# Redesigning a nanobody against a response regulator receiver protein

Our target is a response regulator receiver protein from Oleidesulfovibrio.

Target sequence: MATILIADDDPVTRTTLSIMLEDEDHEVYEAADSAETLDLLETTEPHVVFMDMVLPDCEAGEGITRVRRAAPAVTIIAMTGQPDTARFSAMARDAGCKECLIKPFEKNRVLALTRKVLAARGHKV

Starting nanobody, numbered sequentially along the chain: QVQLQESGGGLEQPGGSLRLSCATSGVTSRYVLSGWYRQAPGKQRELVATFFRNGSTEYADFVEGRFTISRDNAKNTVYLQMNGLRPEDTAVYYCHAIYIDDPYFQTVNYWGQGTQVTVSS

The two are predicted to dock like this:
């Protein structure tokens, strides 16, 4: 069990991820832009942030930088989609984000990546 | 089988009010969002309001605070309270919902047949 924050402006993506992760007994919070993400970082202290590379209130990849500065201990899983998947994956890696989830994603891949990240943080799952 | 049934449309005067209802039956999957779209003759269908699973809401700019979306979770019914009606609100209003179909986590879109709202000029 962990506390997870999802930052994506697409409500279907946010809701789908929330249901997948809540089914695994994680506590999940949702943000639609980087400003909401930063507010929730302070109040919820998540272990993991799923963060879309493109958010409406900042440049691509800037959300990752803001989160890393505000909460250096948080693990970020970047999310990216077509058509710029390779470019955005590289940007996430350059920003220090080791894990990337490519849209459209499947439940098993989301859960496997989440378990990997949590195990690397020393969580028992 | 999931079905959406709209009601509450009709003819109203400018400045008047209507309350649209959309009852959902046959639900066997998990709720994501519901809302209202509208389509005037010769125009594309456009989003009016959305109610999300987490209880948040969004409105199109043209609503300008005049409409309120709400949901009764126990009844699986979404409402659109329409105040300050204008002639340009004249359209067919469609209920929309998205559910997730387990176990594959596939989103499914559902649409009602529509209810006419007419605001006299």
């Amino acid at each position: 069990m962990a506390t997870i924050l999802i930052a994506d402006d697409d409500p279907v993506t946010r809701t789908t991820l929330s249901i997948m992760l809540e089914d695994e007994d994680h506590e999940v919070y949702e943000a639609a832009d980087s400003a909401e993400t930063l507010d929730l970082l302070e109040t919820t202290e998540p272990h993991v942030v799923f963060m879309d590379m493109v958010l409406p209130d900042c440049e691509a990849g800037e959300g990752i930088t803001r989160v890393r500065r505000a909460a250096p201990a948080v693990t970020i899983i970047a999310m990216t989609g077509q058509p710029d998947t390779a470019r955005f994956s590289a940007m996430a890696r350059d920003a220090g984000c080791k894990e990337c989830l490519i849209k459209p994603f499947e439940k098993n891949r989301v859960l496997a990546l989440t378990r990997k990240v949590l195990a690397a943080r020393g969580h028992k799952v | 089988q999931v079905q959406l049934q709209e009601s509450g449309g009709g003819l109203e005067q400018p400045g008047g009010s209507l309350r649209l209802s959309c009852a959902t039956s046959g639900v066997t999957s998990r709720y994501v969002l519901s809302g209202w779209y509208r389509q005037a003759p010769g125009k594309q269908r456009e989003l009016v309001a959305t109610f999300f699973r987490n209880g948040s809401t969004e409105y199109a700019d043209f609503v300008e605070g005049r409409f309120t979306i709400s949901r009764d979770n126990a009844k699986n019914t979404v409402y659109l309270q329409m105040n300050g009606l204008r002639p340009e609100d004249t359209a067919v209003y469609y209920c929309h919902a998205i559910y997730i179909d387990d176990p594959y986590f596939q989103t499914v879109n559902y649409w009602g047949q529509g209810t006419q709202v007419t605001v006299s000029s």

All the structures and binding effects here are model predictions, and experiments might show something different.

## Y31D and R53I

We begin with Y31D and R53I, and the predicted effect is strongly negative. In the starting nanobody, Arg53 in CDR2 lies against the target's Thr15 and Ile19 and forms a salt bridge with its Glu22, while Tyr31 in CDR1 only grazes that helix. Isoleucine cannot make the bridge, which may matter, but the variant has no reliable pose to inspect.

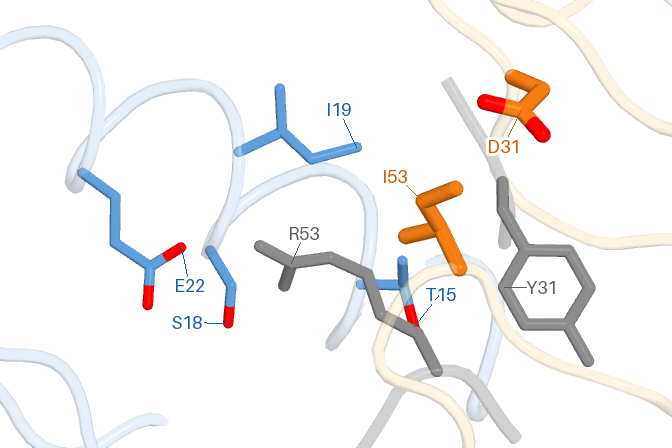
R53I and Y31D, with old side chains in gray, new ones in orange, and target residues Thr15, Ser18, Ile19 and Glu22 in blue. Dashes in these pictures mark polar contacts in a single prediction; the description keeps to bonds found in a majority of the models.

## R30Y and R53H

Back on the starting design, R30Y with R53H ranks far worse. Both binder arginines touch the target's Ile19, and each pairs with a target acid: Arg30 with Asp23, Arg53 with Glu22. We cannot place this variant confidently, but giving up two positive charges beside those acids is a plausible cost.

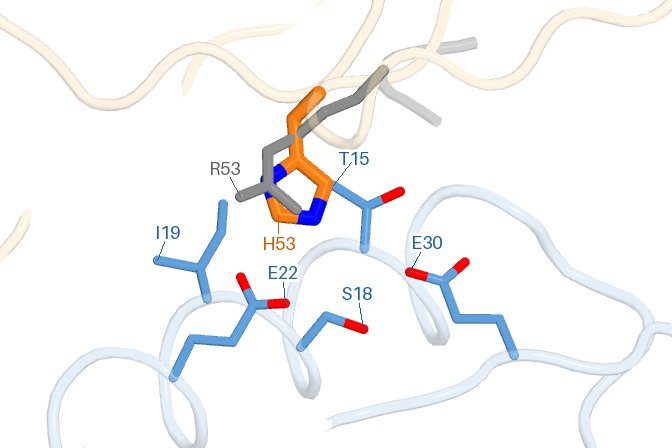
R53H with target residues Thr15, Ser18, Ile19, Glu22 and Glu30.

## V32L and R53Y

With V32L and R53Y, the modelled interface deteriorates. The binder's Val32, in CDR1, rests on the target's Val12 and Thr15, so a longer leucine might crowd that spot. Tyrosine, meanwhile, gives up the salt bridge to target Glu22. The new pose is uncertain, and this variant alone cannot separate the two effects.

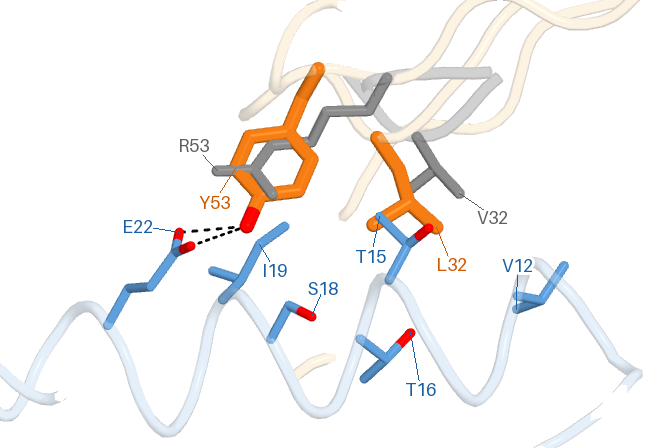
R53Y and V32L beside target residues Val12, Thr15, Ile19 and Glu22.

## R30N and F105W

Pairing R30N with F105W is predicted to be harmful. The binder's Phe105, in CDR3, sits against the target's Ile19, Met20 and Lys107, whose nonpolar parts suit a phenyl ring. Tryptophan may fit less well, and asparagine cannot keep the salt bridge to target Asp23. Without a dependable pose, both explanations are guesses.

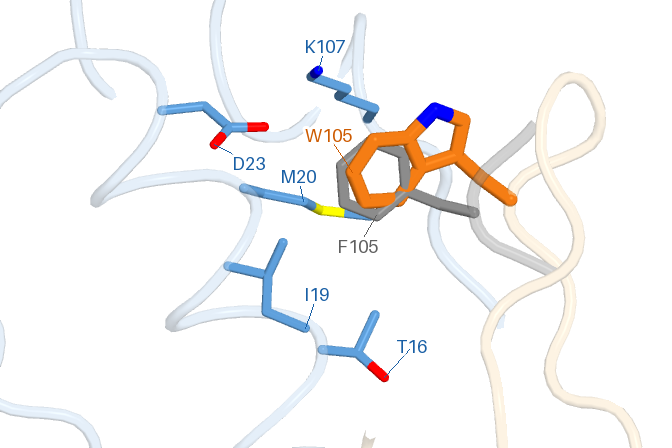
F105W among target residues Thr16, Ile19, Met20, Asp23 and Lys107.

## Y31F, S56R, Y104T and N109H

Now take Y31F, S56R, Y104T and N109H together: this variant ranks better than the start. In CDR2, Ser56 has no lasting contact, whereas Arg56 reaches the target's Glu36 for a salt bridge, despite lying near its positive Arg14. The binder's Leu33 also gains contact with target Pro11.

Of the other new residues, Phe31 only brushes target Thr15, and Thr104 and His109, like their predecessors, make no steady contact. Arg56 is thus the likeliest contributor, though we cannot isolate it. All four mutations enter the running best.

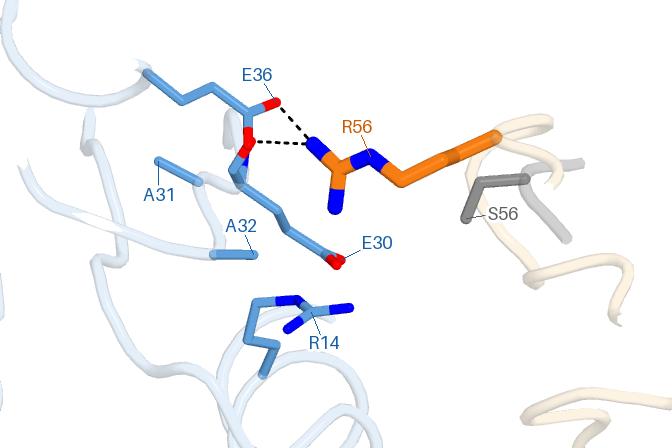
S56R with target residues Arg14, Glu30 and Glu36.

## V32A and R53Y

The combination of V32A and R53Y is expected to enhance affinity, and we carry both forward. The binder's Tyr53 spreads across the target's Thr15, Ser18, Ile19 and Glu22, replacing the salt bridge to Glu22 with a hydrogen bond. The new alanine makes lighter contact than valine. Elsewhere, binder Arg56 switches from target Glu36 to Glu30, and binder Glu58 gains a salt bridge with target Arg14.

Remember that this same tyrosine ranks worse alongside V32L. Perhaps a small residue at 32 lets the ring settle against the helix, although the background has changed too.

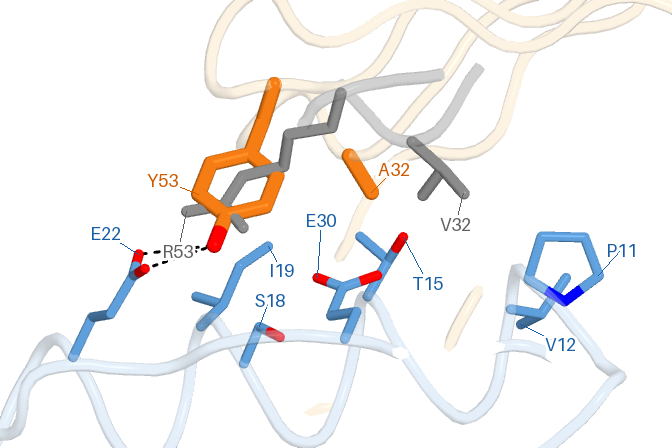
R53Y and V32A beside target residues Val12, Thr15, Ser18, Ile19 and Glu22.

## A32T and T107Y

When we add A32T and T107Y, the modelled interface deteriorates sharply. The binder's Ala32 skims target Thr15 and Ile19, and its Thr107, in CDR3, skims target Val12 and Thr16. Both replacements are larger, and no trustworthy pose emerges. One reading is that light contact does not mean there is room to spare.

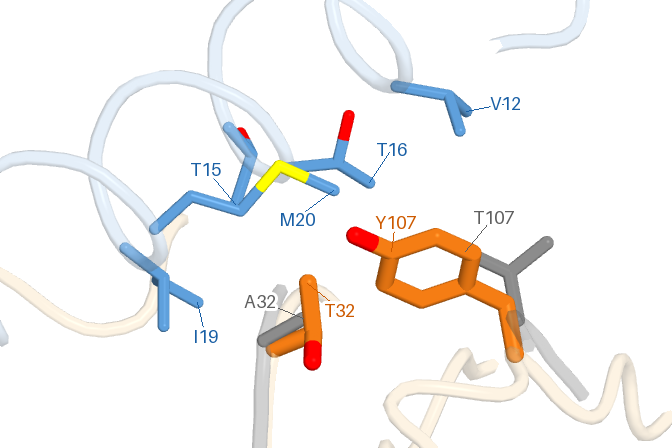
A32T and T107Y with target residues Val12, Thr15, Thr16, Ile19 and Met20.

## F52R, Y53F, R56G and F105Y

Together, F52R, Y53F, R56G and F105Y are predicted to be harmless, ranking about level with the running best, which we keep. Binder position 52 trades contact with target Pro11 for a salt bridge to Glu36 and a hydrogen bond to the Glu30 backbone, close to the like-charged Arg14. The binder's Phe53 keeps the ring's packing and makes a backbone hydrogen bond to target Glu30, but loses the bond to Glu22.

The new Gly56 gives up a salt bridge, while the new Tyr105 adds a hydrogen bond to target Asp23, and binder Arg30 comes off target Ile19. The gains and losses seem to cancel.

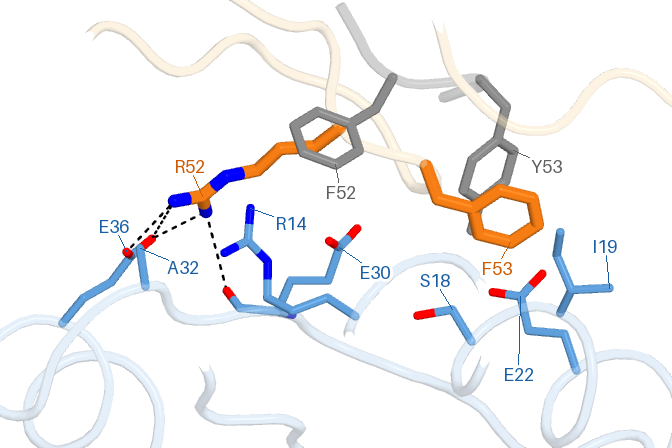
Y53F and F52R, with the old binder laid onto the new pose, near target residues Arg14, Ile19, Glu22, Glu30 and Glu36.

## I98V and T107P

Two CDR3 mutations, I98V and T107P, have a positive predicted effect and join the running best. Valine keeps isoleucine's contact with the target's Val12, and proline now presses on that same residue, which threonine only grazes. The binder's Gln106 also gains a hydrogen bond to the backbone of the target's Phe105. Proline may both supply a nonpolar surface and hold the loop in a useful shape, though valine could share the credit.

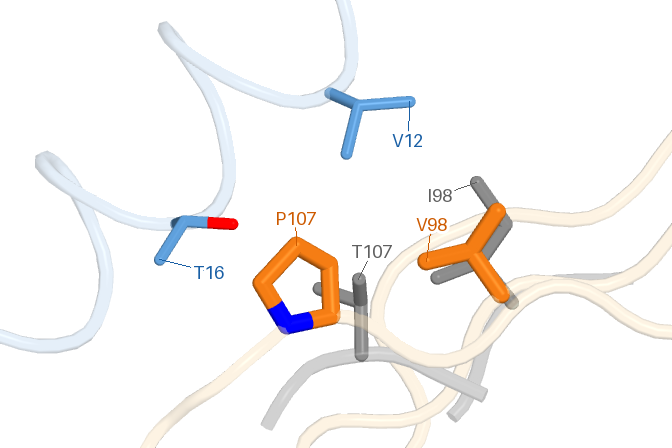
T107P and I98V next to target residues Val12 and Thr16.

## L33F and Y53W

The variant with L33F and Y53W ranks worse. In CDR1, Phe33 keeps leucine's contacts with target Pro11 and Val12 and adds Thr15. The binder's Trp53 covers the helix but lacks tyrosine's hydrogen bond to target Glu22, and its Val98 loses contact with target Val12. The larger rings touch more residues, apparently at the expense of the existing fit.

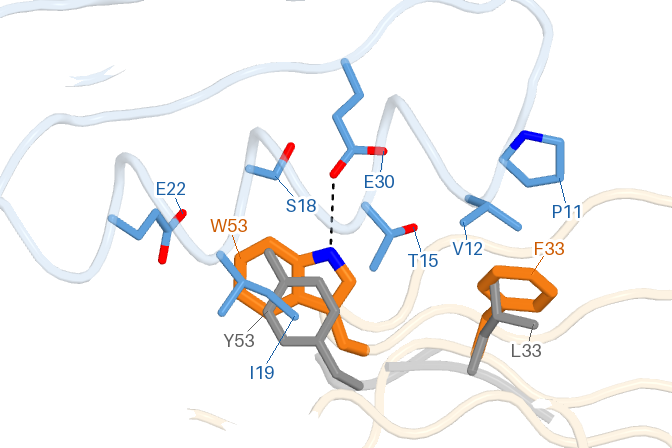
Y53W and L33F with target residues Pro11, Val12, Thr15, Ile19 and Glu22.

## Y53L and H109F

Y53L with H109F is expected to reduce affinity greatly. In the running best, Tyr53 hydrogen-bonds to target Glu22, and the binder's His109 now leans on target Val12. Leucine has neither the ring nor the hydroxyl, and phenylalanine removes histidine's polarity. Either could matter, but the pose is too uncertain to tell us.

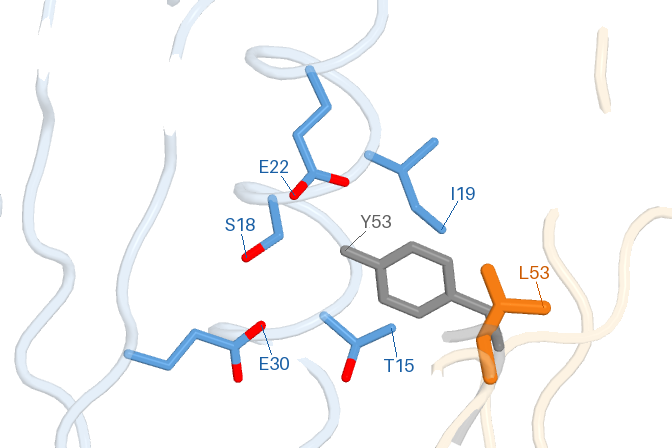
Y53L beside target residues Thr15, Ser18, Ile19, Glu22 and Glu30.

## F52K and P103E

With F52K and P103E, the modelled interface improves, so this becomes the running best. Where the binder's Phe52 rests on target Pro11, Lys52 lies along target Thr15, hydrogen-bonds to it, and forms a salt bridge with target Glu30. Binder Arg56 gives up its own bridge to that acid and is no longer close to target Arg14, while binder Leu33 gains contact with target Thr15.

Lysine's long chain and charged tip seem to suit this polar patch, even with like charges nearby: binder Lys52 by target Arg14, and binder Glu58 by target Glu30. Binder position 103 has no persistent contact before or after, so the contacts suggest no role for it.

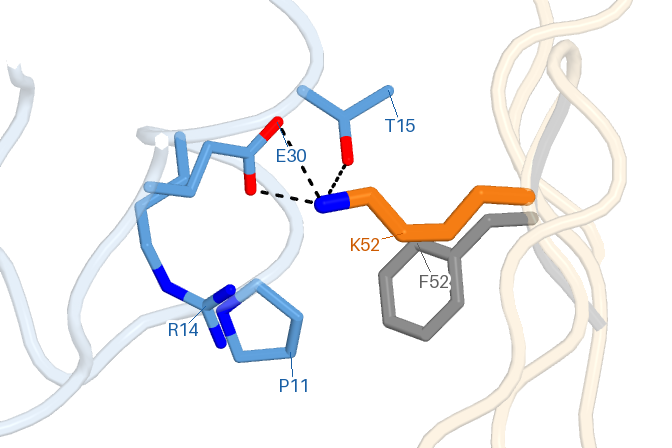
F52K among target residues Pro11, Arg14, Thr15 and Glu30.

## E58D and Q106I

For E58D and Q106I, the predicted effect is negative. Aspartate keeps the charge but loses the salt bridge to target Arg14, probably because it is one carbon shorter. Isoleucine has no amide to continue glutamine's hydrogen bond to the backbone of target Phe105. The binder's Ile100 and Phe105 gain some packing on the helix, apparently too little to compensate.

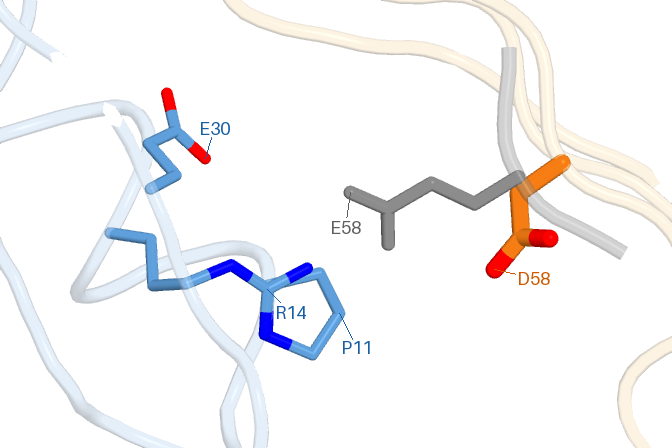
E58D with target residues Pro11, Arg14 and Glu30.

## A32G and Q106R

A32G and Q106R together are predicted to be very harmful. Neither new residue holds on to the target, so alanine's light touch and glutamine's hydrogen bond both go. The losses spread: binder Arg30 leaves target Ile19 and Asp23, and binder Lys52 stops packing against target Thr15, although binder Phe31 settles onto target Ile19. Glycine may loosen CDR1, but the CDR3 mutation could also shift the fit.

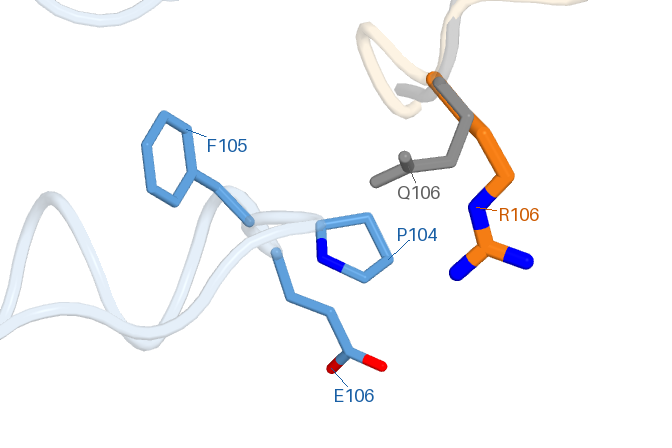
Q106R beside target residues Pro104, Phe105 and Glu106.

## Y53K and I100L

Combining Y53K with I100L gives a variant that ranks far worse. You might expect lysine to pair with the target's Glu22, yet it touches only Ile19, losing tyrosine's hydrogen bond and its contact with target Thr15. The neighbouring binder Lys52 also lets go of that threonine. In CDR3, Leu100 keeps isoleucine's contact with target Thr16 and adds Ile19, so the visible losses point toward position 53.

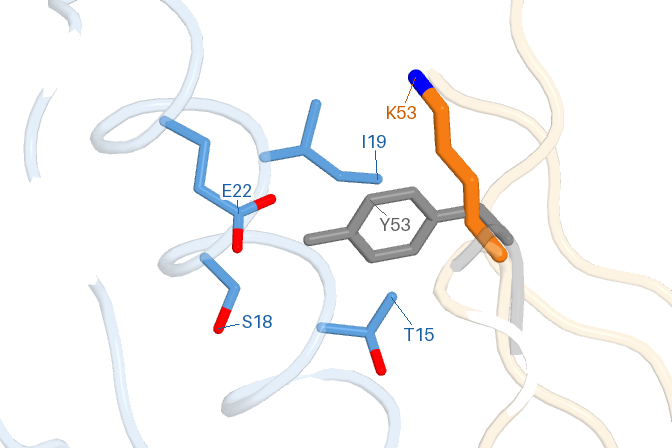
Y53K with target residues Thr15, Ser18, Ile19 and Glu22.

## Y53S and V98D

A large drop in affinity is expected from Y53S with V98D. There is no credible pose, so we reason from the old contacts. Serine is probably too short to cover target Thr15 and Ile19 and reach Glu22. Aspartate puts a charge where the binder's Val98 meets the target's nonpolar Val12, and burying an unpaired charge is usually costly.

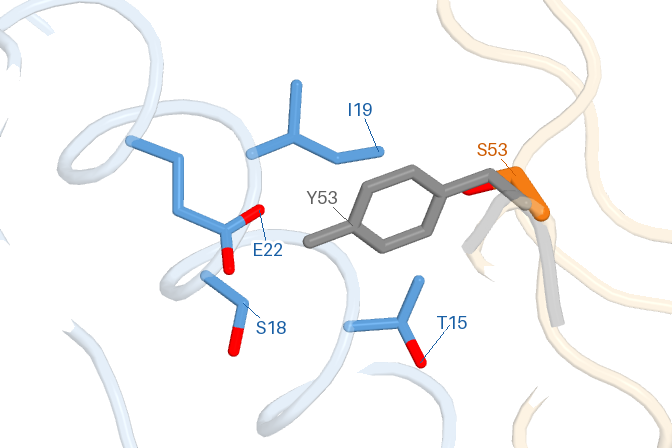
Y53S near target residues Thr15, Ser18, Ile19 and Glu22.

## F31N and L33V

In CDR1, F31N and L33V make the modelled interface deteriorate severely. The binder's Phe31 only brushes target Ile19, but its Leu33 spans target Pro11, Val12 and Thr15. Valine may fall short of that patch, and asparagine may alter the loop's shape. We cannot check either idea, because the variant's placement is unreliable.

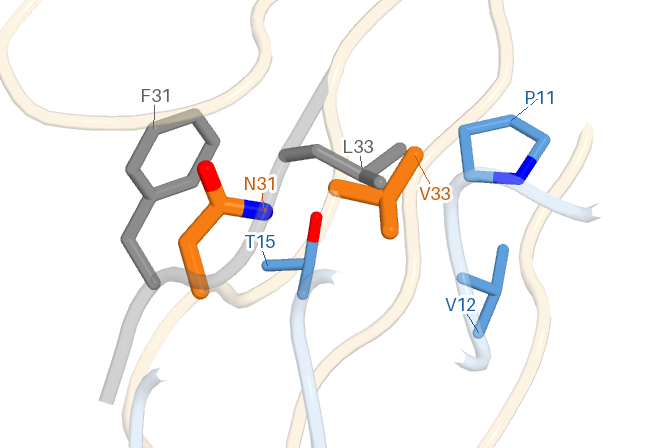
L33V and F31N, with the variant laid onto the earlier design's pose, beside target residues Pro11, Val12 and Thr15.

## Y53M and E58Q

The predicted effect of Y53M with E58Q is strongly negative, and the running best stands. Methionine cannot reproduce tyrosine's flat ring or its hydrogen bond to target Glu22, and neutral glutamine cannot form a salt bridge with target Arg14. Losing both polar links could explain the result, though again the pose is unresolved.

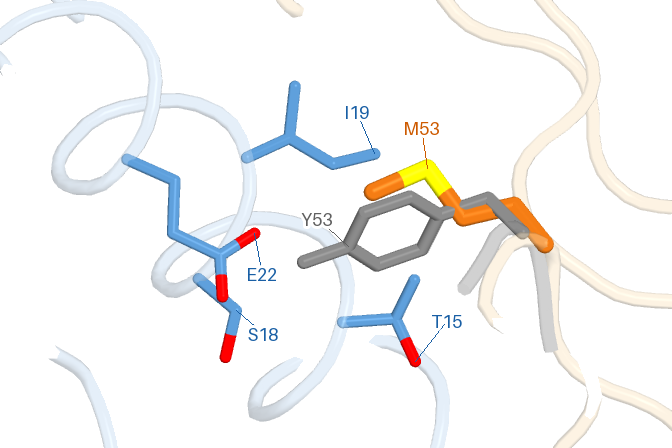
Y53M alongside target residues Thr15, Ser18, Ile19 and Glu22.

## What this target wants from a binder

The best design overall carries Y31F, V32A, F52K, R53Y, S56R, I98V, P103E, Y104T, T107P and N109H. It ranks far better than the start, and its interface is predicted with confidence.

Its sequence: QVQLQESGGGLEQPGGSLRLSCATSGVTSRFALSGWYRQAPGKQRELVATFKYNGRTEYADFVEGRFTISRDNAKNTVYLQMNGLRPEDTAVYYCHAVYIDDETFQPVHYWGQGTQVTVSS

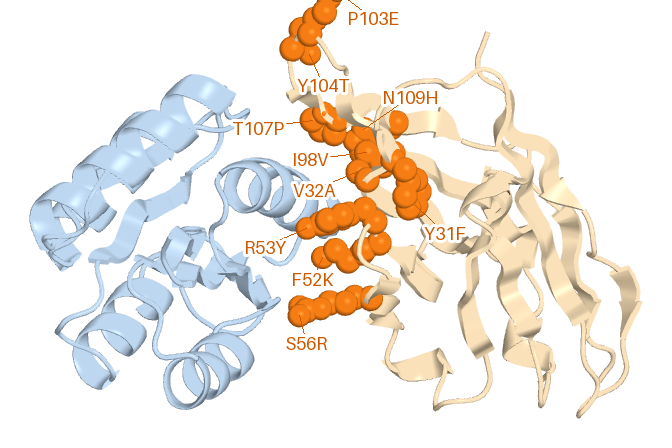
The whole final complex, with the target in pale blue, the binder in pale orange, and side chains that differ from the start as orange spheres.

The predictions favor closely fitted, mostly nonpolar cover for the target helix around Val12 and Ile19. The binder's Leu33, Val98, Pro107 and His109 gather around target Val12, its Ile100 meets target Thr16, and its Phe105 lies on target Ile19, Met20 and Lys107. At binder position 53 they favor tyrosine, which both covers the helix and bonds to target Glu22, accompanied by alanine at 32. Phenylalanine at 53 appears tolerable in one combination.

Around that core, they favor polar side chains long enough to reach their partners: binder Arg30 for target Asp23, Lys52 for target Glu30 and Thr15, Glu58 for target Arg14, and Gln106 for the backbone of target Phe105.

They disfavor variants that replace the binder's Tyr53 with a nonaromatic residue, enlarge or remove the side chain of its Ala32, resize its Leu33, put a charge against target Val12, or break those outer polar links without replacing them. Every variant changes several residues at once, so each single-position preference remains an inference.